Biochemist: The target is a LysR family transcriptional regulator from Gammaproteobacteria: MIQLHDVDLKLLRVFTTIVRCGGFSAAQAALNAGQSTISEQMTHLETRLGVKLCQRGRSGFRLTEQGVAIHEATLRLLSAVV

The starting minibinder is: DEILDAARSIFEEAIGEEFESIKEMMQAVDERAERAAERLARESGMSREEISALIELTAIAMILYYMNRRRQ

Co-folded model of the target and the binder:
Amino acid sequence: MIQLHDVDLKLLRVFTTIVRCGGFSAAQAALNAGQSTISEQMTHLETRLGVKLCQRGRSGFRLTEQGVAIHEATLRLLSAVV
Amino acid sequence: DEILDAARSIFEEAIGEEFESIKEMMQAVDERAERAAERLARESGMSREEISALIELTAIAMILYYMNRRRQ
């Protein structure tokens, strides 16, 4: 993983918002973005990290085990940044 | 640079250990990241908490990437 940039923080904020809202569709208003844009941003973040964070299925949105770990670390980072 | 170096050191130590769970791995990384952050905070305008969180996130991402490739 390389040095974090403003773009990386934006993608991490998208991730935490999706989790907080409970899904990609539910997060649209908070992110002021369409579902396809949000999905692309999440794919971008997963590619940069090299791990799958989210699962989408018939039962809805879920975090992977790796997604839980990254989410916890991300919350600590975002609460520390002004 | 120094944050990346600290994260890489934590990663190298972690892949030499046998963790029973991702939660166990995260606890070990958190402790090591806090120690590294204490050393680095004296030289940076960033808070110790911010440095620790950056090191932690970076190291966790490296470890999870490594573990995922081994599962192939």

Structural biologist: All structures and binding changes here are predicted, not measured.

Biochemist: The first trial is D30→A/A53→L. Binder D30 grazes target R76, while A53 rests against target R76 and L77. Is the variant better, worse or the same?

Structural biologist: Predicted to be far worse, with no reliable placement on the target. Leucine may overcrowd alanine's spot, though either swap could be responsible.

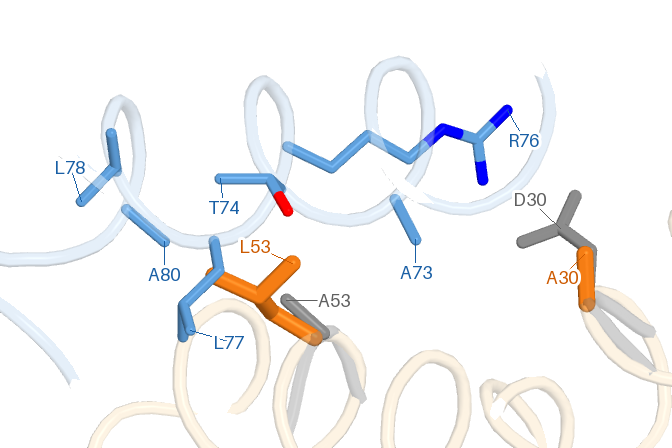
D30→A/A53→L laid onto the starting pose near target R76 and L77, with old side chains gray, new ones orange and target residues blue. Throughout, dashed lines are the polar contacts of just the one model drawn; the discussion ignores those that don't recur across predictions.

Biochemist: Does K23→R/M62→S do anything to binding? Neither original residue touches the target consistently.

Structural biologist: Yes, it greatly strengthens predicted binding and becomes the parent sequence. S62, on helix 3, meets target M1 and hydrogen-bonds to the backbone of target I2. Binder R8 and F11 also gain M1, and binder L57 trades target I70 for L4. R23 makes no lasting contact, so serine probably matters more, perhaps letting the target's N-terminus settle closer.

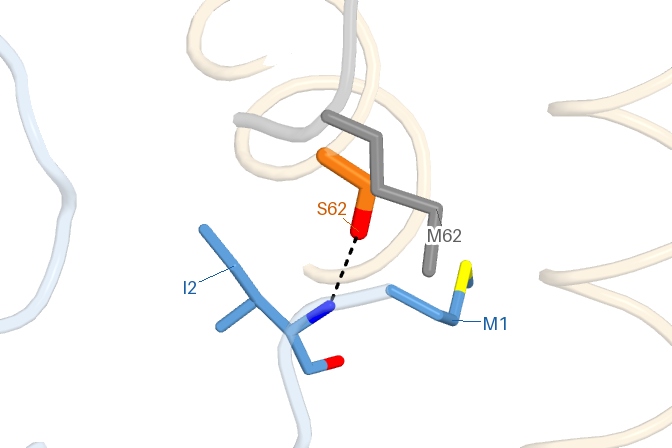
M62→S beside target M1 and I2.

Biochemist: A7, on binder helix 1, only brushes target M1. Is A7→F a good idea or a bad one?

Structural biologist: Bad; predicted binding drops sharply, and no dependable complex emerges. There is probably too little room for a ring.

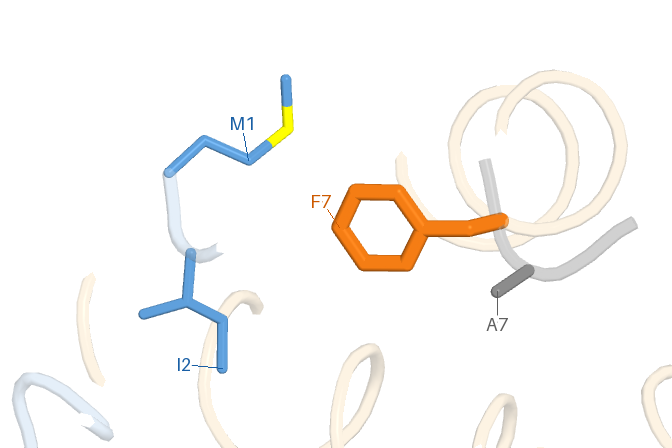
A7→F near target M1 and I2.

Biochemist: How would you classify R8→A/I22→V? Binder R8 lies against target M1, and I22 against target E65.

Structural biologist: Affinity-reducing, in the model. V22 keeps E65, but A8 hardly reaches M1. Binder Y65 loses target I2 and L49, and binder N68 its hydrogen bond to target G50's backbone. Less coverage of M1 may contribute, but the swaps aren't separated.

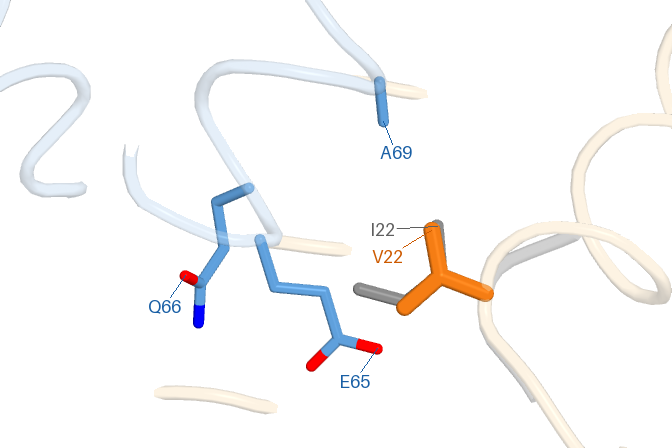
I22→V near target E65, Q66 and A69.

Biochemist: Binder E56 lies along target R76 and forms a salt bridge with it. After E56→W, is binding more or less avid?

Structural biologist: Much less, the prediction suggests. Tryptophan contacts target A73 and R76 but cannot pair with arginine's positive charge, which likely costs more than the added packing returns.

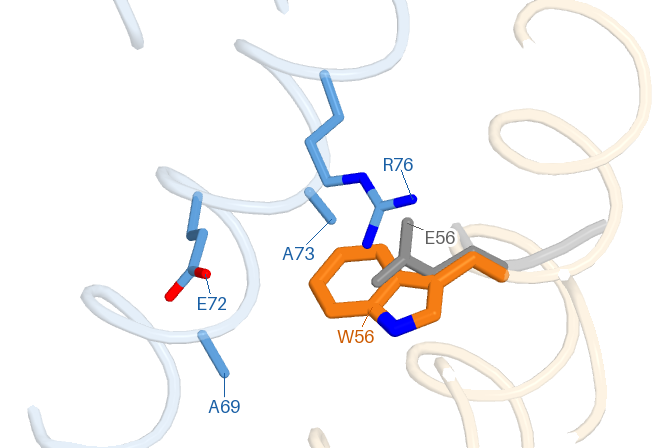
E56→W near target A73 and R76.

Biochemist: Is E56→D/L64→M better than the parent sequence, worse or the same? It changes that bridging glutamate and a leucine touching target Q66 and I70.

Structural biologist: Worse, as computed. Aspartate keeps the salt bridge but loses the packing against R76, while methionine adds target A69. Binder R71 also gains a bridge to target E65. Glutamate's extra length may matter, although methionine could be at fault too.

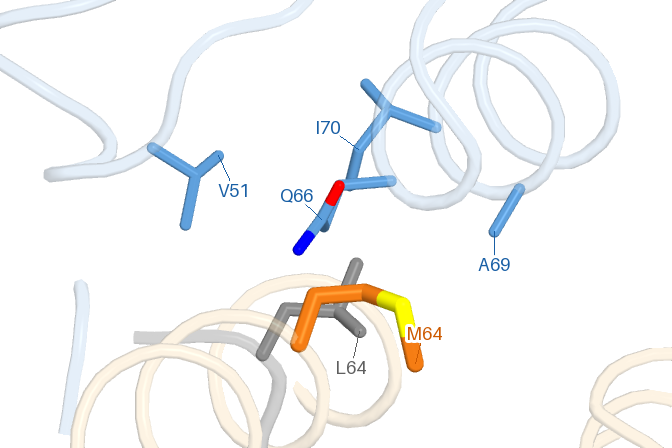
L64→M near target Q66, A69 and I70.

Biochemist: Does D30→R/A61→I affect binding at all? Binder D30 skims target R76, and A61 scarcely reaches target I2, L49 and I70.

Structural biologist: Yes, predicted binding strengthens, giving a new parent sequence. I61 now nestles against all three hydrophobic residues, and binder R23 bridges to target E72. R30 leans on R76 despite their like charges, while binder Y65 loses target I2 and L49, and binder N68 its hydrogen bond. Filling a greasy hollow plausibly outweighs those costs, but isoleucine isn't tested alone.

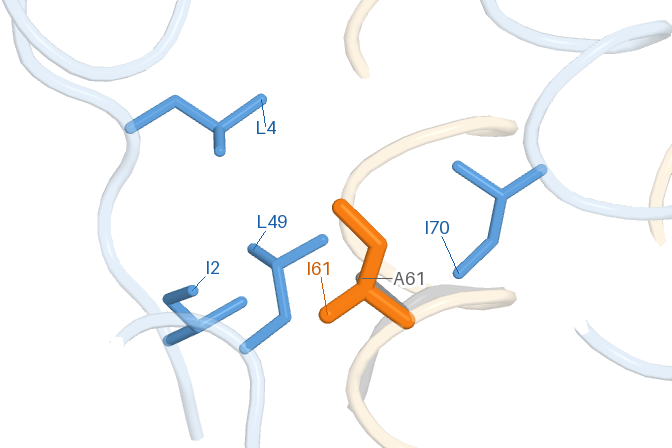
A61→I among target I2, L4, L49 and I70.

Biochemist: What about A7→L, at the alanine brushing target M1: good idea or bad?

Structural biologist: Bad; modelled binding falls steeply. Leucine still only grazes M1, while binder R8 loses M1 and binder L4 loses target Q3. As with phenylalanine, bulk here seems to push the target's N-terminus away.

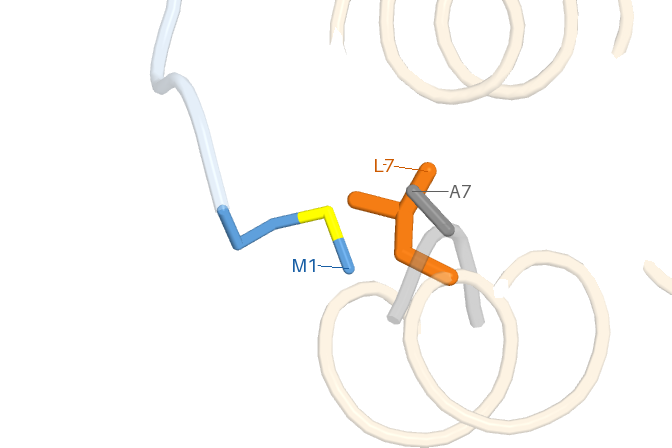
A7→L beside target M1.

Biochemist: Classify L57→Y/R71→E. Binder L57 sits against target L4 and A73; R71 just reaches target Q66.

Structural biologist: Strongly affinity-reducing, by prediction. Tyrosine adds target L12, T74 and L77, hydrogen-bonding to T74. However, binder I61 loses target I70, binder L64 loses target Q66, and E71 has no stable partner. The ring may prop helix 3 away, though the charge reversal could also hurt.

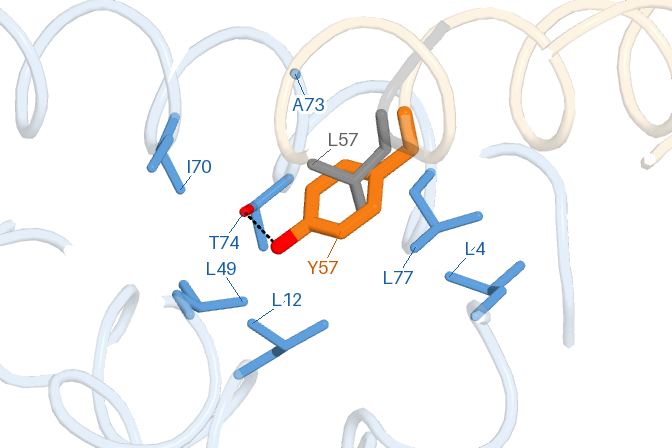
L57→Y among target L4, L12, A73, T74 and L77.

Biochemist: Binder L4 contacts target Q3, and E49 skims target A80. Does L4→V/E49→A bind more or less avidly?

Structural biologist: Apparently neither; predicted binding is about unchanged, so the parent sequence stays. Both smaller residues keep those contacts, suggesting the trimmed atoms contribute little.

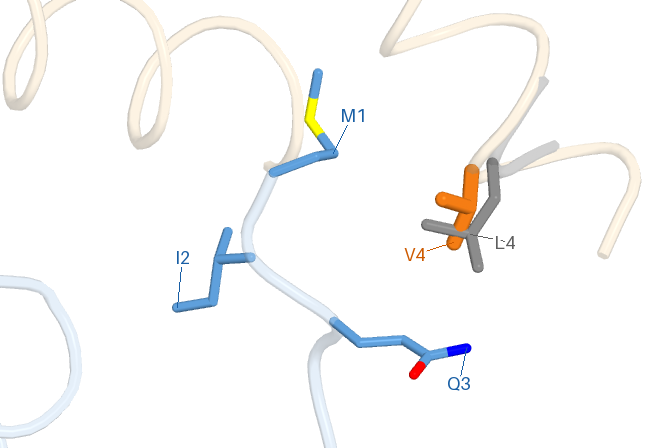
Binder L4→V near target M1, I2 and Q3.

Biochemist: Binder Y65 rests on target G50, in a loop. Is Y65→A better, worse or the same?

Structural biologist: Better in the prediction, and it becomes the parent sequence. Alanine only brushes target L49, G50 and V51, but binder L4 gains target M1, L57 gains target T74, and I61 gains target L4. Removing the ring probably lets the binder seat more closely.

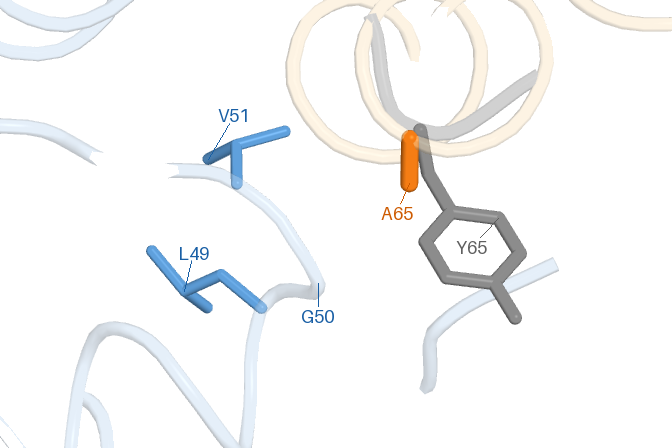
Y65→A beside target L49, G50 and V51.

Biochemist: Does S62→L/N68→S do anything? In this parent sequence, S62 touches target M1, and S62 and N68 hydrogen-bond to the target backbone at I2 and G50, respectively.

Structural biologist: Yes, it weakens predicted binding. Both bonds disappear: leucine touches M1 and I2 but has no hydroxyl, and S68 seems too short to reach. Binder I61 also loses target I2 and L4. Those bonds likely position the target's loops, though their separate worth is unclear.

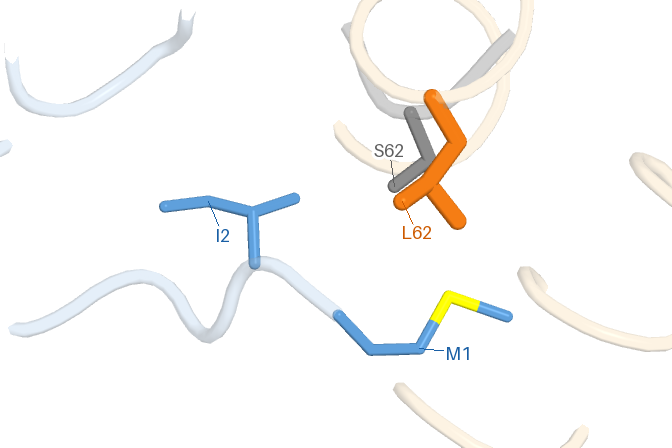
S62→L beside target M1 and I2.

Biochemist: Is E18→D/T58→I a good idea or a bad one? E18, in a binder loop, has no regular target contact; T58 lightly touches target I2 and L4.

Structural biologist: Bad; expected binding drops. D18 stays uninvolved. I58 presses against target I2, L4 and V7, but binder L57 and I61 both lose target L4, and L57 loses T74. Isoleucine may gain its contacts at its neighbours' expense.

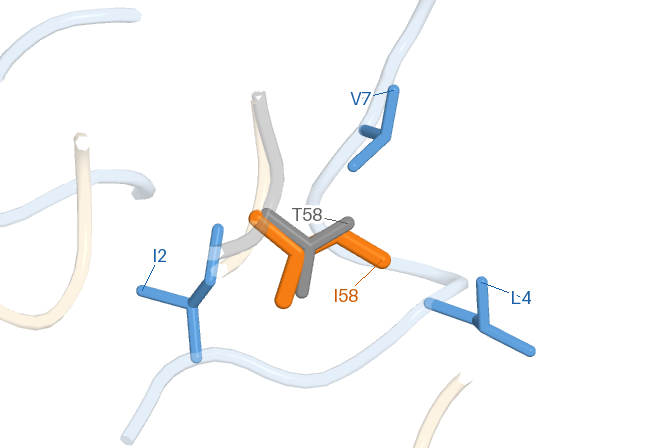
T58→I near target I2, L4 and V7.

Biochemist: Is I22→Y/E34→R enhancing, reducing or neutral? Both sit on binder helix 2, where I22 meets target E65 and E34 has no consistent target partner.

Structural biologist: Affinity-reducing, as modelled. Y22 keeps E65, R34 remains unengaged, and binder E56 gains target A73. The contacts don't explain the decline.

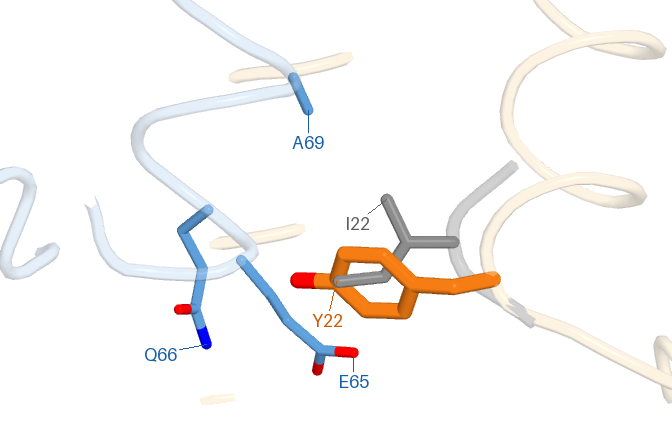
I22→Y near target E65, Q66 and A69.

Biochemist: Binder E50 touches V81, at the target's C-terminal end. After E50→M, is binding more or less avid?

Structural biologist: Neither, apparently; computed binding holds about steady, and the swap isn't kept. Methionine touches the same valine, so the charge seems dispensable.

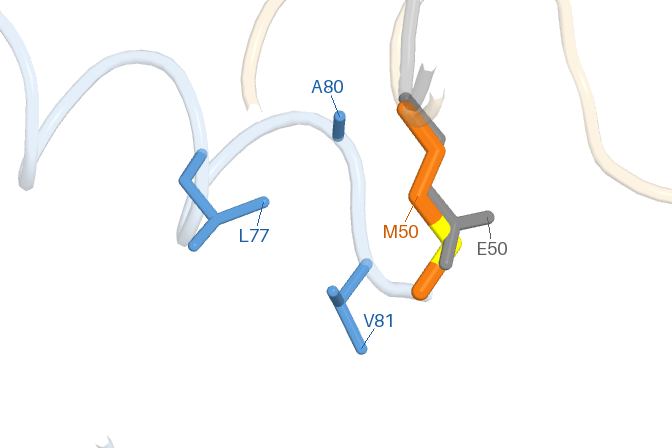
E50→M near target L77, A80 and V81.

Biochemist: R42→G/E50→Y changes that glutamate and a helix 2 arginine with no lasting target contact. Better, worse or the same?

Structural biologist: Predicted to be about the same, so the parent sequence stands. G42 remains unengaged, while tyrosine covers target L77, A80 and V81. Extra packing there may offer little, or glycine's flexibility may offset it.

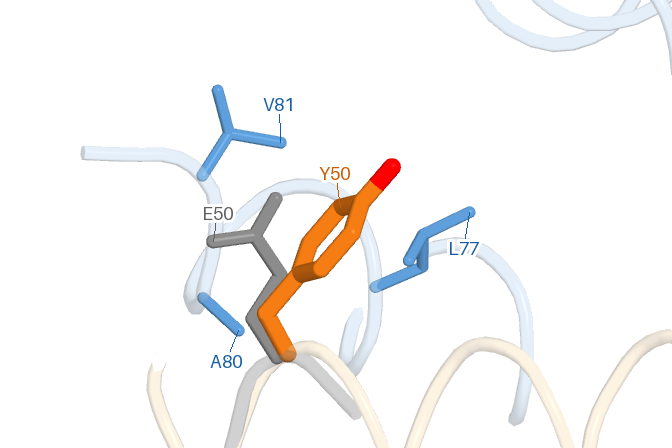
E50→Y near target L77, A80 and V81.

Biochemist: Which design comes out best overall?

Structural biologist: The one carrying K23→R/D30→R/A61→I/M62→S/Y65→A, with a confidently modelled interface and far better predicted binding than the start: DEILDAARSIFEEAIGEEFESIREMMQAVRERAERAAERLARESGMSREEISALIELTAIISILAYMNRRRQ

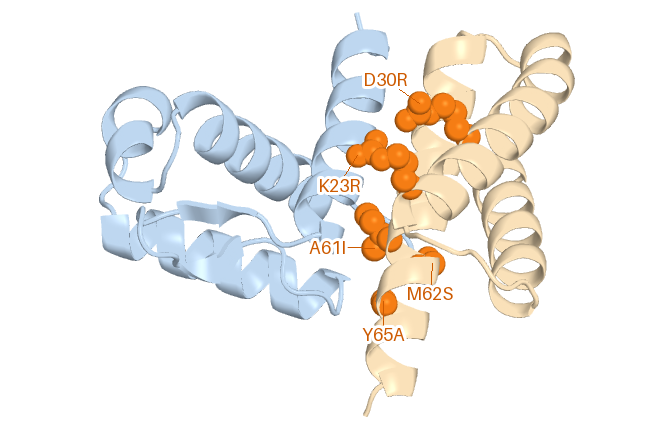
The final complex, with the target pale blue, the binder pale orange and changed side chains as orange spheres.

Biochemist: So what does this target want from a binder?

Structural biologist: The predictions favor a closely fitting hydrophobic face on helix 3. Binder A53 and L54 meet target L77; L57 meets target L4, A73 and T74; I61 meets target I2, L4, L49 and I70; and L64 meets target Q66 and I70. Binder L4, A7, R8 and F11 surround target M1, while binder I22 and M26 cover target E65, A69 and E72.

They also favor polar anchors: glutamate at binder position 56 for target R76, and probably serine at 62 and asparagine at 68 for the target's loop backbones. Binder positions 4, 49 and 50 appear tolerant. Keep 7 and 65 small, and be wary of enlarging 53, 57 or 58, though that evidence comes from paired swaps. Avoid bulk that adds local contacts while unseating the residues around it.